# Shaping a minibinder against thymidylate kinase

The target is thymidylate kinase from Burkholderia thailandensis, which phosphorylates thymidine monophosphate. Its site spans helices, strands and loops, mixing charged side chains with hydrophobic patches.

Target sequence: MARGKFITFEGIDGAGKTTHLQWFCDRLQERLGPAGRHVVVTREPGGTRLGETLREILLNQPMDLETEALLMFAGRREHLALVIEPALARGDWVVSDRFTDATFAYQGGGRGLPRDKLEALERWVQGGFQPDLTVLFDVPPQIASARRGAVRMPDKFESESDAFFARTRAEYLRRAQEAPHRFVIVDSSEPIAQIRKQLEGVLAAL

Starting binder, with 84 residues and three helices: SLGDEIEFNFFRFLFLYSLFGGENPFVKDHFKEQVDKYDKLYKYYEENGDAKKEEVEKELERIQKENSEMFKKASDELQKLFKV

Modelled complex:
């Protein structure tokens, strides 16, 4: 049986991503079922017993930024070894809610961890392994700003959250530019029906 | 400084919040509320400095605990979506 495909959902606006994840997985399963292939739905941080424990640690304990990134990649290594690679090898497809692009975007772009350190970890943990397709949910800056109701001078941390969001988005887009054939960019400000029409086209091309 | 610690904690909060996004009912309505708490705490520290260090540290710990409790609730609800 031919190797399955690895698909990731990414983005800074999770409202659209999670709304469409189950629908996309259900539609993908309908397409794969006749061939006896299954869709494995997973997430990061998480996806394995160890990965879910690491998720709880990340949520509940303060830690150094480099430690945070190392834990993300540790969970990713386990996830690849126990879930992702075995599923692909048996001909099943994997859809993950986030993967390595998220760590570059959030820990790198948003939080300022040097890109060269993240690149070294990526090479160690996954070598040349990449998703076959990444669906990136993106919000145009004009719409994101309007959603926050920027009417007056914002408070310090509202302003800093806007900047964090912009840096995180910029790094997602930078990675998309480096690997344009892997990414499909979805404007998450569009109505659900329009987004799903785009994703139907993505499914047809798989 | 303690101001830097508040900012570092805030950026960590933004990352953790992003793991749930705007679609999770337990976190989406609290985002602005928590941002306001970080902002109020930072202003308090700027105005009072190390004379109020212990009070600032206790309030930062309270904010972190509130975040953890919110994330715990959200995490419990999300486990129904992902079978691990």
């Amino acid at each position: 049986m031919a190797r399955g495909k690895f698909i990731t959902f990414e983005g800074i606006d999770g409202a659209g991503k999670t709304t469409h994840l189950q629908w996309f997985c259900d539609r993908l399963q309908e397409r794969l079922g006749p061939a006896g292939r299954h869709v494995v739905v997973t997430r990061e941080p998480g996806g394995t017993r160890l990965g879910e424990t690491l998720r709880e640690i990340l949520l509940n304990q303060p830690m150094d930024l480099e430690t945070e990134a190392l834990l993300m990649f540790a969970g990713r290594r386990e996830h690849l070894a126990l879930v992702i690679e075995p599923a692909l090898a048996r001909g099943d497809w994997v859809v993950s809610d986030r993967f390595t692009d998220a760590t570059f975007a959030y820990q790198g772009g948003g939080r300022g961890l040097p890109r060269d350190k993240l690149e070294a970890l990526e090479r160690w943990v996954q070598g040349g392994f990449q998703p076959d397709l990444t669906v990136l949910f993106d919000v145009p800056p004009q719409i994101a700003s309007a959603r926050r109701g920027a009417v007056r001078m914002p408070d310090k941390f509202e302003s800093e959250s806007d900047a964090f969001f912009a840096r995180t988005r910029a790094e997602y887009l930078r990675r998309a530019q480096e690997a344009p054939h892997r990414f499909v960019i979805v404007d998450s400000s569009e109505p659900i029906a329009q987004i799903r029409k785009q994703l139907e086209g993505v499914l047809a091309a798989l | 400084s303690l101001g830097d610690e508040i900012e570092f904690n805030f950026f960590r909060f933004l990352f953790l919040y992003s793991l749930f996004g705007g679609e999770n009912p337990f976190v989406k309505d609290h985002f602005k509320e928590q941002v306001d708490k970080y902002d109020k705490l930072y202003k308090y520290y700027e105005e009072n400095g190390d004379a109020k260090k212990e009070e600032v540290e206790k309030e930062l710990e309270r904010i972190q605990k509130e975040n953890s409790e919110m994330f715990k609730k959200a995490s419990d609800e999300l486990q129904k979506l992902f079978k691990v």

All structures and outcomes here are a model's predictions, unverified by measurement. Each round mutates the baseline, the best binder so far, and only improvements carry forward.

## Helices 3 and 1

Q: Will the target be bound less tightly after Lys72 to Gln and Gln79 to Asn?

A: No, more tightly, the model predicts, and this becomes the baseline. On helix 3, Lys72 has no lasting partner, whereas Gln72 grazes target Glu56, Leu59 and Asn60. The shorter Asn79 turns a faint contact with target Arg43 into a hydrogen bond. Either amide could be responsible.

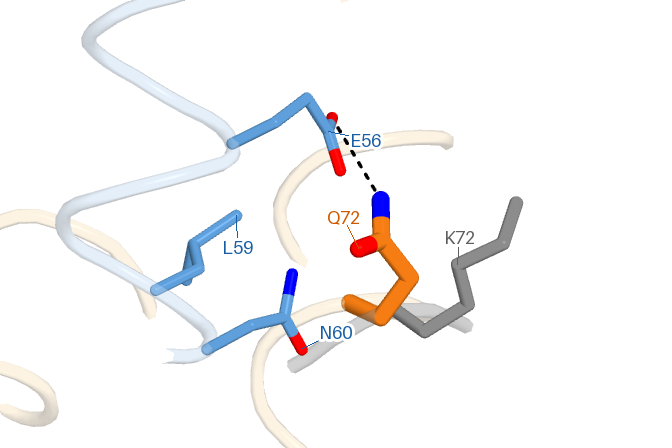
Lys72 to Gln beside target Glu56, Leu59 and Asn60, with the old side chain gray, the new orange and target residues blue. Only one of the repeated predictions is pictured each time, with dashes for its possible hydrogen bonds; the text goes by what most predictions agree on, which may be fewer bonds.

Q: Is the interaction likely to be reinforced by Phe11 to Lys and Leu14 to Tyr?

A: No, it is predicted to be severely undermined. On helix 1, Phe11 rests against target Arg111, Glu160 and Phe164, and Leu14 against target Ser161, Phe164 and Phe165. The mutant cannot be placed reliably, perhaps through charge repulsion or crowding.

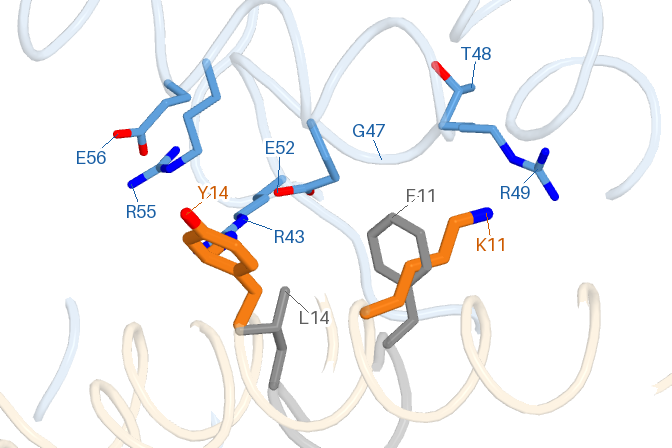
Phe11 to Lys and Leu14 to Tyr, old binder overlaid on the new pose, near target Arg43, Glu52 and Arg55.

Q: If you tried Glu7 to Trp and Gln72 to His, what would you anticipate for binding?

A: A predicted decline. Trp7 still meets target Lys156 and Phe157 but forfeits the salt bridge to that lysine. This loss may outweigh the new hydrogen bond from His72 to target Glu56.

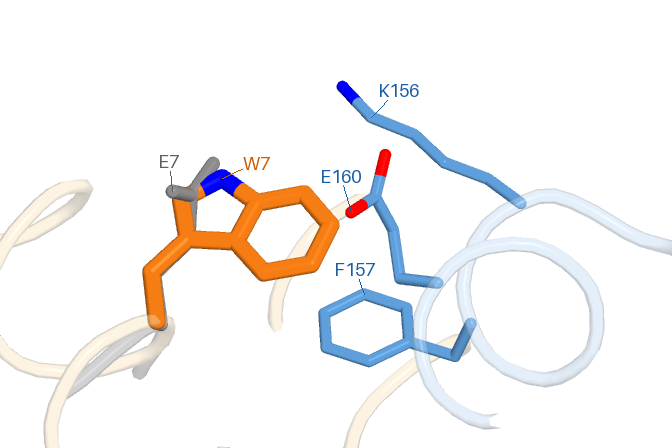
Glu7 to Trp beside target Lys156, Phe157 and Glu160.

## The hydrophobic faces

Q: Will the target be held less tightly after Leu14 to Asn and Tyr38 to Glu?

A: Yes, far less tightly in the model, which finds no dependable arrangement. Polar groups probably substitute poorly for Leu14 against target Phe164 and Phe165, or for Tyr38, on helix 2, against target Phe157.

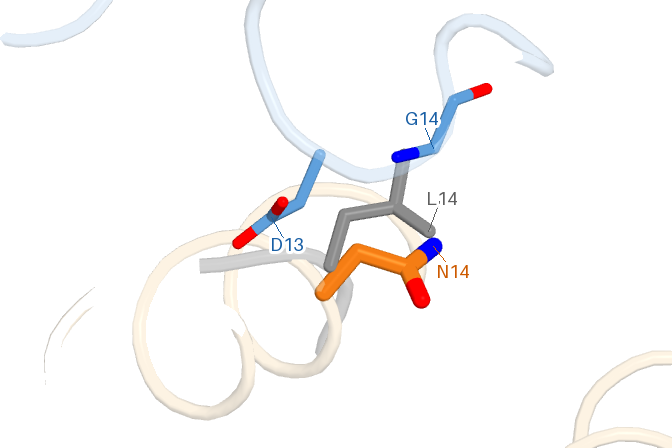
Leu14 to Asn, old binder overlaid on the new pose, near target Asp13 and Gly14.

Q: Are Ser75 to Trp and Phe82 to Glu likely to reinforce the interaction?

A: No, a large loss is predicted. Glu82 gains a salt bridge to target Arg43 but abandons the ring's broad packing, which includes target Leu21, Val41 and Thr42. Trp75 replaces a hydrogen bond to target Arg55 with packing. Either trade could be costly.

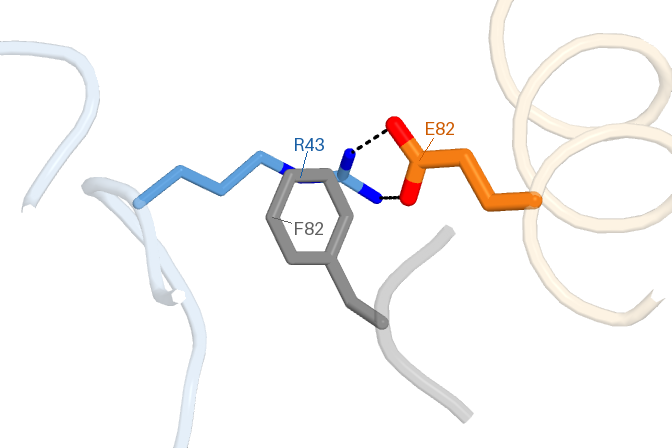
Phe82 to Glu, old binder overlaid on the new pose, near target Arg43.

Q: What would you anticipate from Leu19 to Gln and Val35 to His?

A: A steep decline in predicted binding. Position 19 leaves target Pro45 to hydrogen-bond with target Arg98. His35 keeps valine's contacts with target Phe157 and Glu158 and bonds to their backbone. The new bonds may not repay the cost of stripping water from polar groups.

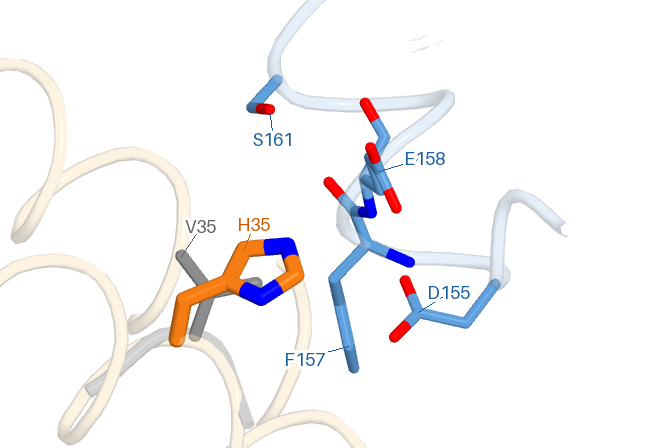
Val35 to His beside target Phe157 and Glu158.

Q: Will binding be looser after Leu14 to Ser and Lys32 to Leu?

A: Yes, much looser by prediction, with no trustworthy placement. Leu32 cannot keep lysine's salt bridge to target Glu158, and Ser14 offers little hydrophobic surface. Every Leu14 replacement unsettles the complex, suggesting that leucine's fit matters, though none is tested alone.

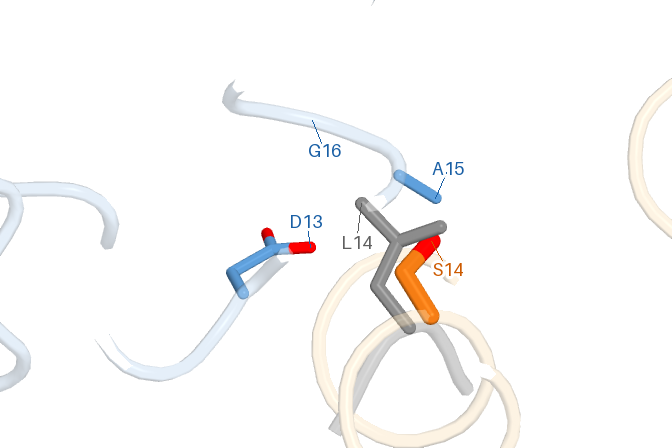
Leu14 to Ser, old binder overlaid on the new pose, near target Asp13, Ala15 and Gly16.

## Helix 1 and its surroundings

Q: Is the interaction likely to be strengthened by Tyr17 to Phe and Leu81 to Lys?

A: No, it is expected to weaken. Phe17 retains the ring's packing but lacks the hydroxyl that bonds to target Asp13. Lys81 gives up leucine's glancing contacts with target Thr18 and Gln22.

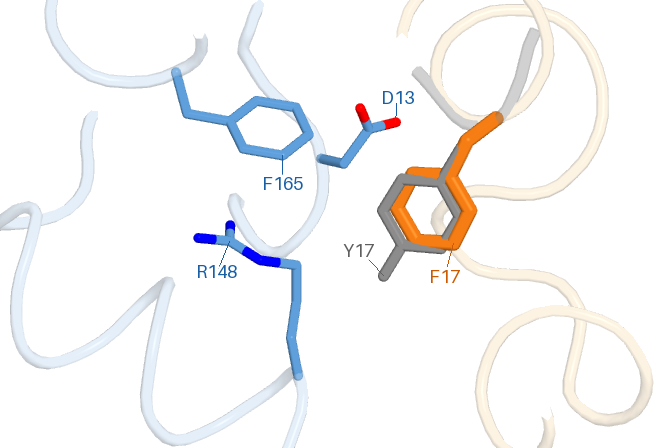
Tyr17 to Phe beside target Asp13, Arg148 and Phe165.

Q: If you tried Arg12 to Phe and Ser18 to Leu, what would you expect?

A: A sharp fall in modelled binding, with the binder's placement uncertain. Phenylalanine cannot reproduce Arg12's hydrogen bonds to the backbone of target Leu58, Leu59 and Gln61. Leucine may also crowd serine's spot beside target Arg98 and Tyr106.

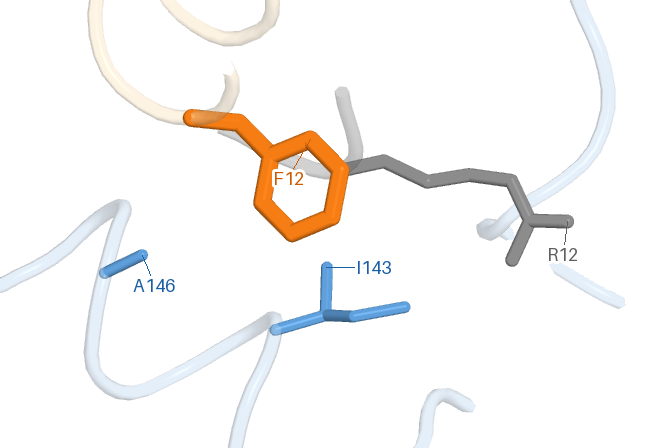
Arg12 to Phe, old binder overlaid on the new pose, near target Ile143 and Ala146.

Q: Will the target be bound less tightly after Phe15 to Gln and Phe20 to Trp?

A: Yes, far less tightly, the model says. Phe15 lies against target Glu68, while Gln15 hydrogen-bonds to target Glu68, Gln107 and Arg111. Trp20 keeps target Arg55 and Leu59 and adds Pro45. These gains do not explain the drop, though Arg12's lost bond to target Gln61 may contribute.

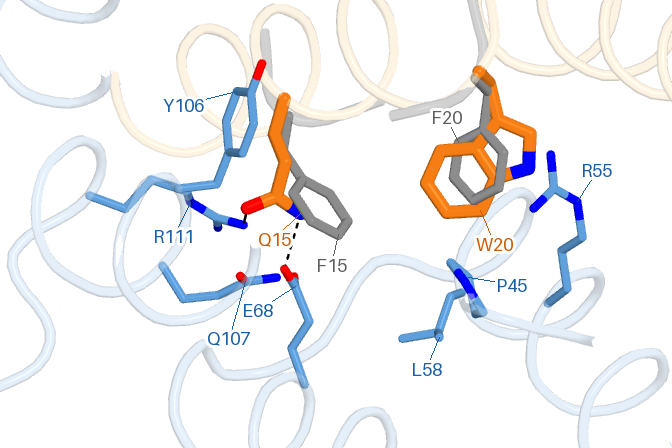
Phe15 to Gln and Phe20 to Trp among target Pro45, Arg55, Glu68, Gln107 and Arg111.

Q: Are Phe11 to Trp and Leu81 to Ile likely to reinforce binding?

A: No, they are predicted to undermine it. Trp11 has the same partners as phenylalanine, and Ile81 settles against target Gln22. The contacts give no clear cause, although binder Glu23 now approaches the like-charged target Asp13.

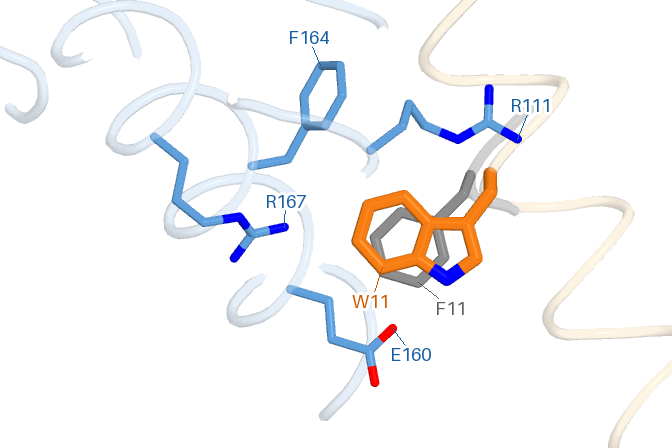
Phe11 to Trp beside target Arg111, Glu160 and Phe164.

Q: What outcome would you anticipate for Tyr17 to Phe with Lys32 to Pro?

A: A large predicted decline. Phe17 loses the bond to target Asp13 and contact with target Phe165. Pro32 touches target Gly149 instead of pairing with target Glu158. Lacking a backbone amide hydrogen, proline may also distort helix 2.

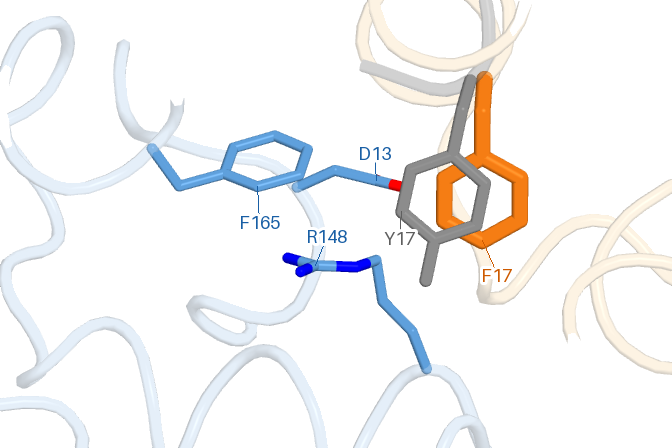
Tyr17 to Phe near target Asp13, Arg148 and Phe165.

## Polar contacts along the helices and loop

Q: Will the target be held less tightly after Ser18 to Asp and Asp39 to Arg?

A: No, about equally tightly in the model, so the baseline stays. Asp18 adds a hydrogen bond to target Tyr106. Arg39 replaces likely repulsion with salt bridges to target Asp155 and Glu158, but loses the bonds to the backbone of target Lys156 and Phe157. Gains and losses may cancel.

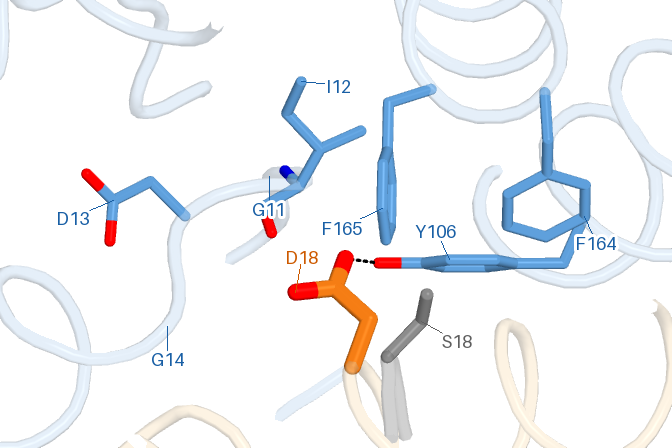
Ser18 to Asp beside target Ile12, Tyr106 and Phe165.

Q: Is the interaction likely to be reinforced by Phe11 to Ser and Glu23 to Asp?

A: Yes, reinforcement is predicted, and both join the baseline. Ser11 exchanges aromatic packing for a hydrogen bond to target Arg111, so a ring seems dispensable here. In the binder's loop, Glu23 bonds to the backbone of target Gly16, while the shorter Asp23 engages the backbone of target Lys17 and Thr18 and that threonine's side chain. The credit cannot be divided.

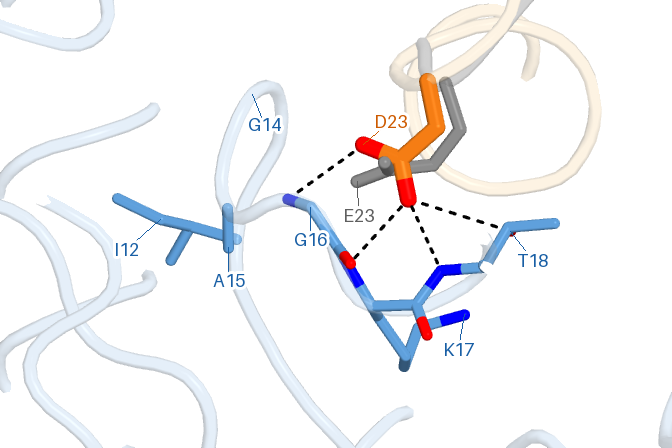
Glu23 to Asp beside target Gly16, Lys17 and Thr18.

Q: If you tried Phe15 to His and Gln64 to Val, what would you anticipate?

A: A decline in computed binding. His15 hydrogen-bonds to target Glu68 and Arg111 but leaves target Gln107, and binder Ser11 loses its bond. Val64 drops a light contact with target Pro62. As with glutamine, a polar group seems a poor exchange for Phe15.

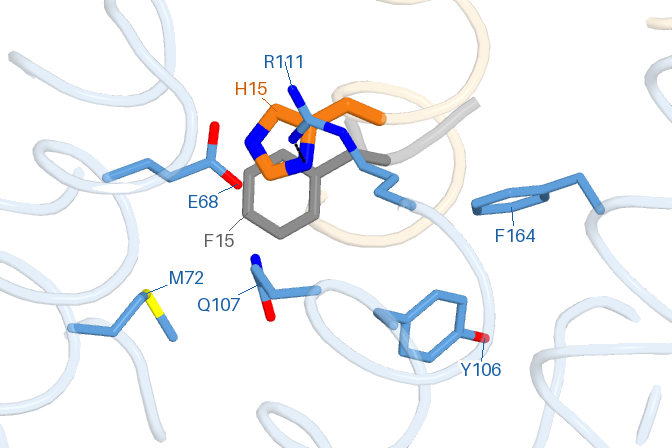
Phe15 to His beside target Glu68, Gln107 and Arg111.

Q: Will binding be looser after Leu19 to Met and Asp39 to Asn?

A: No, tighter by prediction, giving a new baseline. Flexible, nonpolar Met19 reaches target Arg98 and Tyr106 instead of Pro45. Neutral Asn39 removes the like charge near target Asp155, keeps the backbone bond to target Phe157 though not Lys156, and bonds to target Glu158. Either change may help.

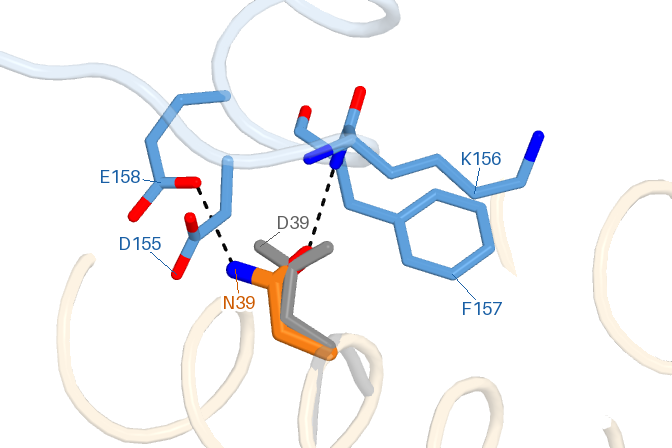
Asp39 to Asn beside target Asp155, Phe157 and Glu158.

Q: Are Phe8 to Trp and Asn39 to Val likely to reinforce the interaction?

A: No, they are expected to undermine it. Trp8 still meets target Leu65, but its backbone no longer bonds to target Arg111. Val39 preserves packing without asparagine's hydrogen bonds. These missing bonds plausibly explain the loss.

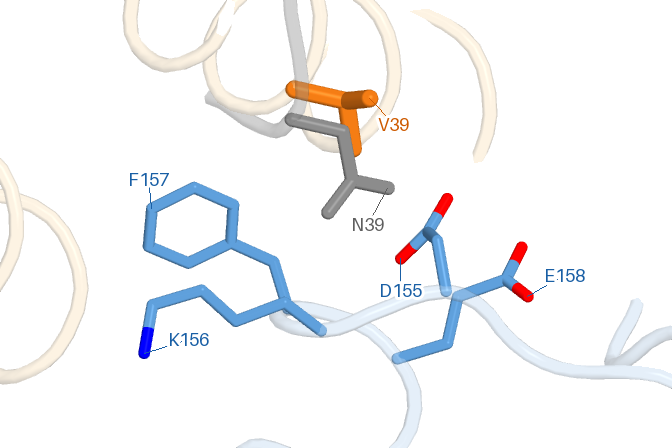
Asn39 to Val beside target Asp155, Phe157 and Glu158.

## The whole interface

The best design comes from round 16 and is predicted to bind far better than the start. It carries Phe11 to Ser, Leu19 to Met, Glu23 to Asp, Asp39 to Asn, Lys72 to Gln and Gln79 to Asn.

Final sequence: SLGDEIEFNFSRFLFLYSMFGGDNPFVKDHFKEQVDKYNKLYKYYEENGDAKKEEVEKELERIQKENSEMFQKASDELNKLFKV

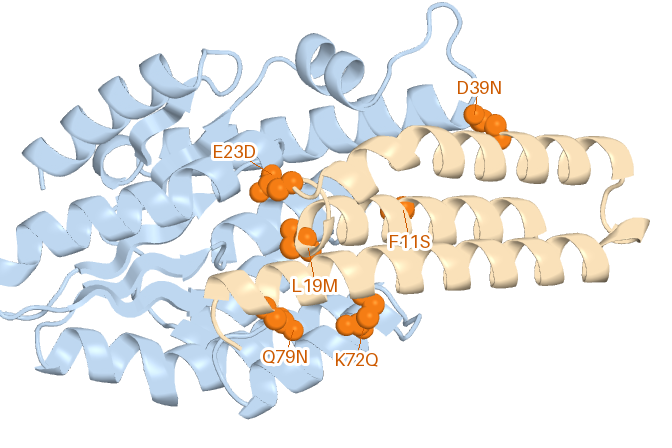
The final complex, target pale blue and binder pale orange, with side chains that differ from the start as orange spheres.

Because mutations come in pairs, preferences at single positions are inferences. The predictions favor hydrophobic support from binder Leu14 against target Phe164 and Phe165, binder Val35 and Tyr38 around target Phe157, and binder Phe82 against the target's strands. They also favor keeping the binder's Phe15, Tyr17 and a nonpolar residue at 19.

Around that support, they favor binder Arg12 bonding to the target backbone, binder Glu7 pairing with target Lys156, and compact polar groups in the binder: serine at 11, aspartate at 23 and neutral amides at 39, 72 and 79. They discourage proline in helix 2, tryptophan at the positions tried, and polar replacements for binder Leu14, Phe15 or Phe82, even where these add hydrogen bonds or a salt bridge.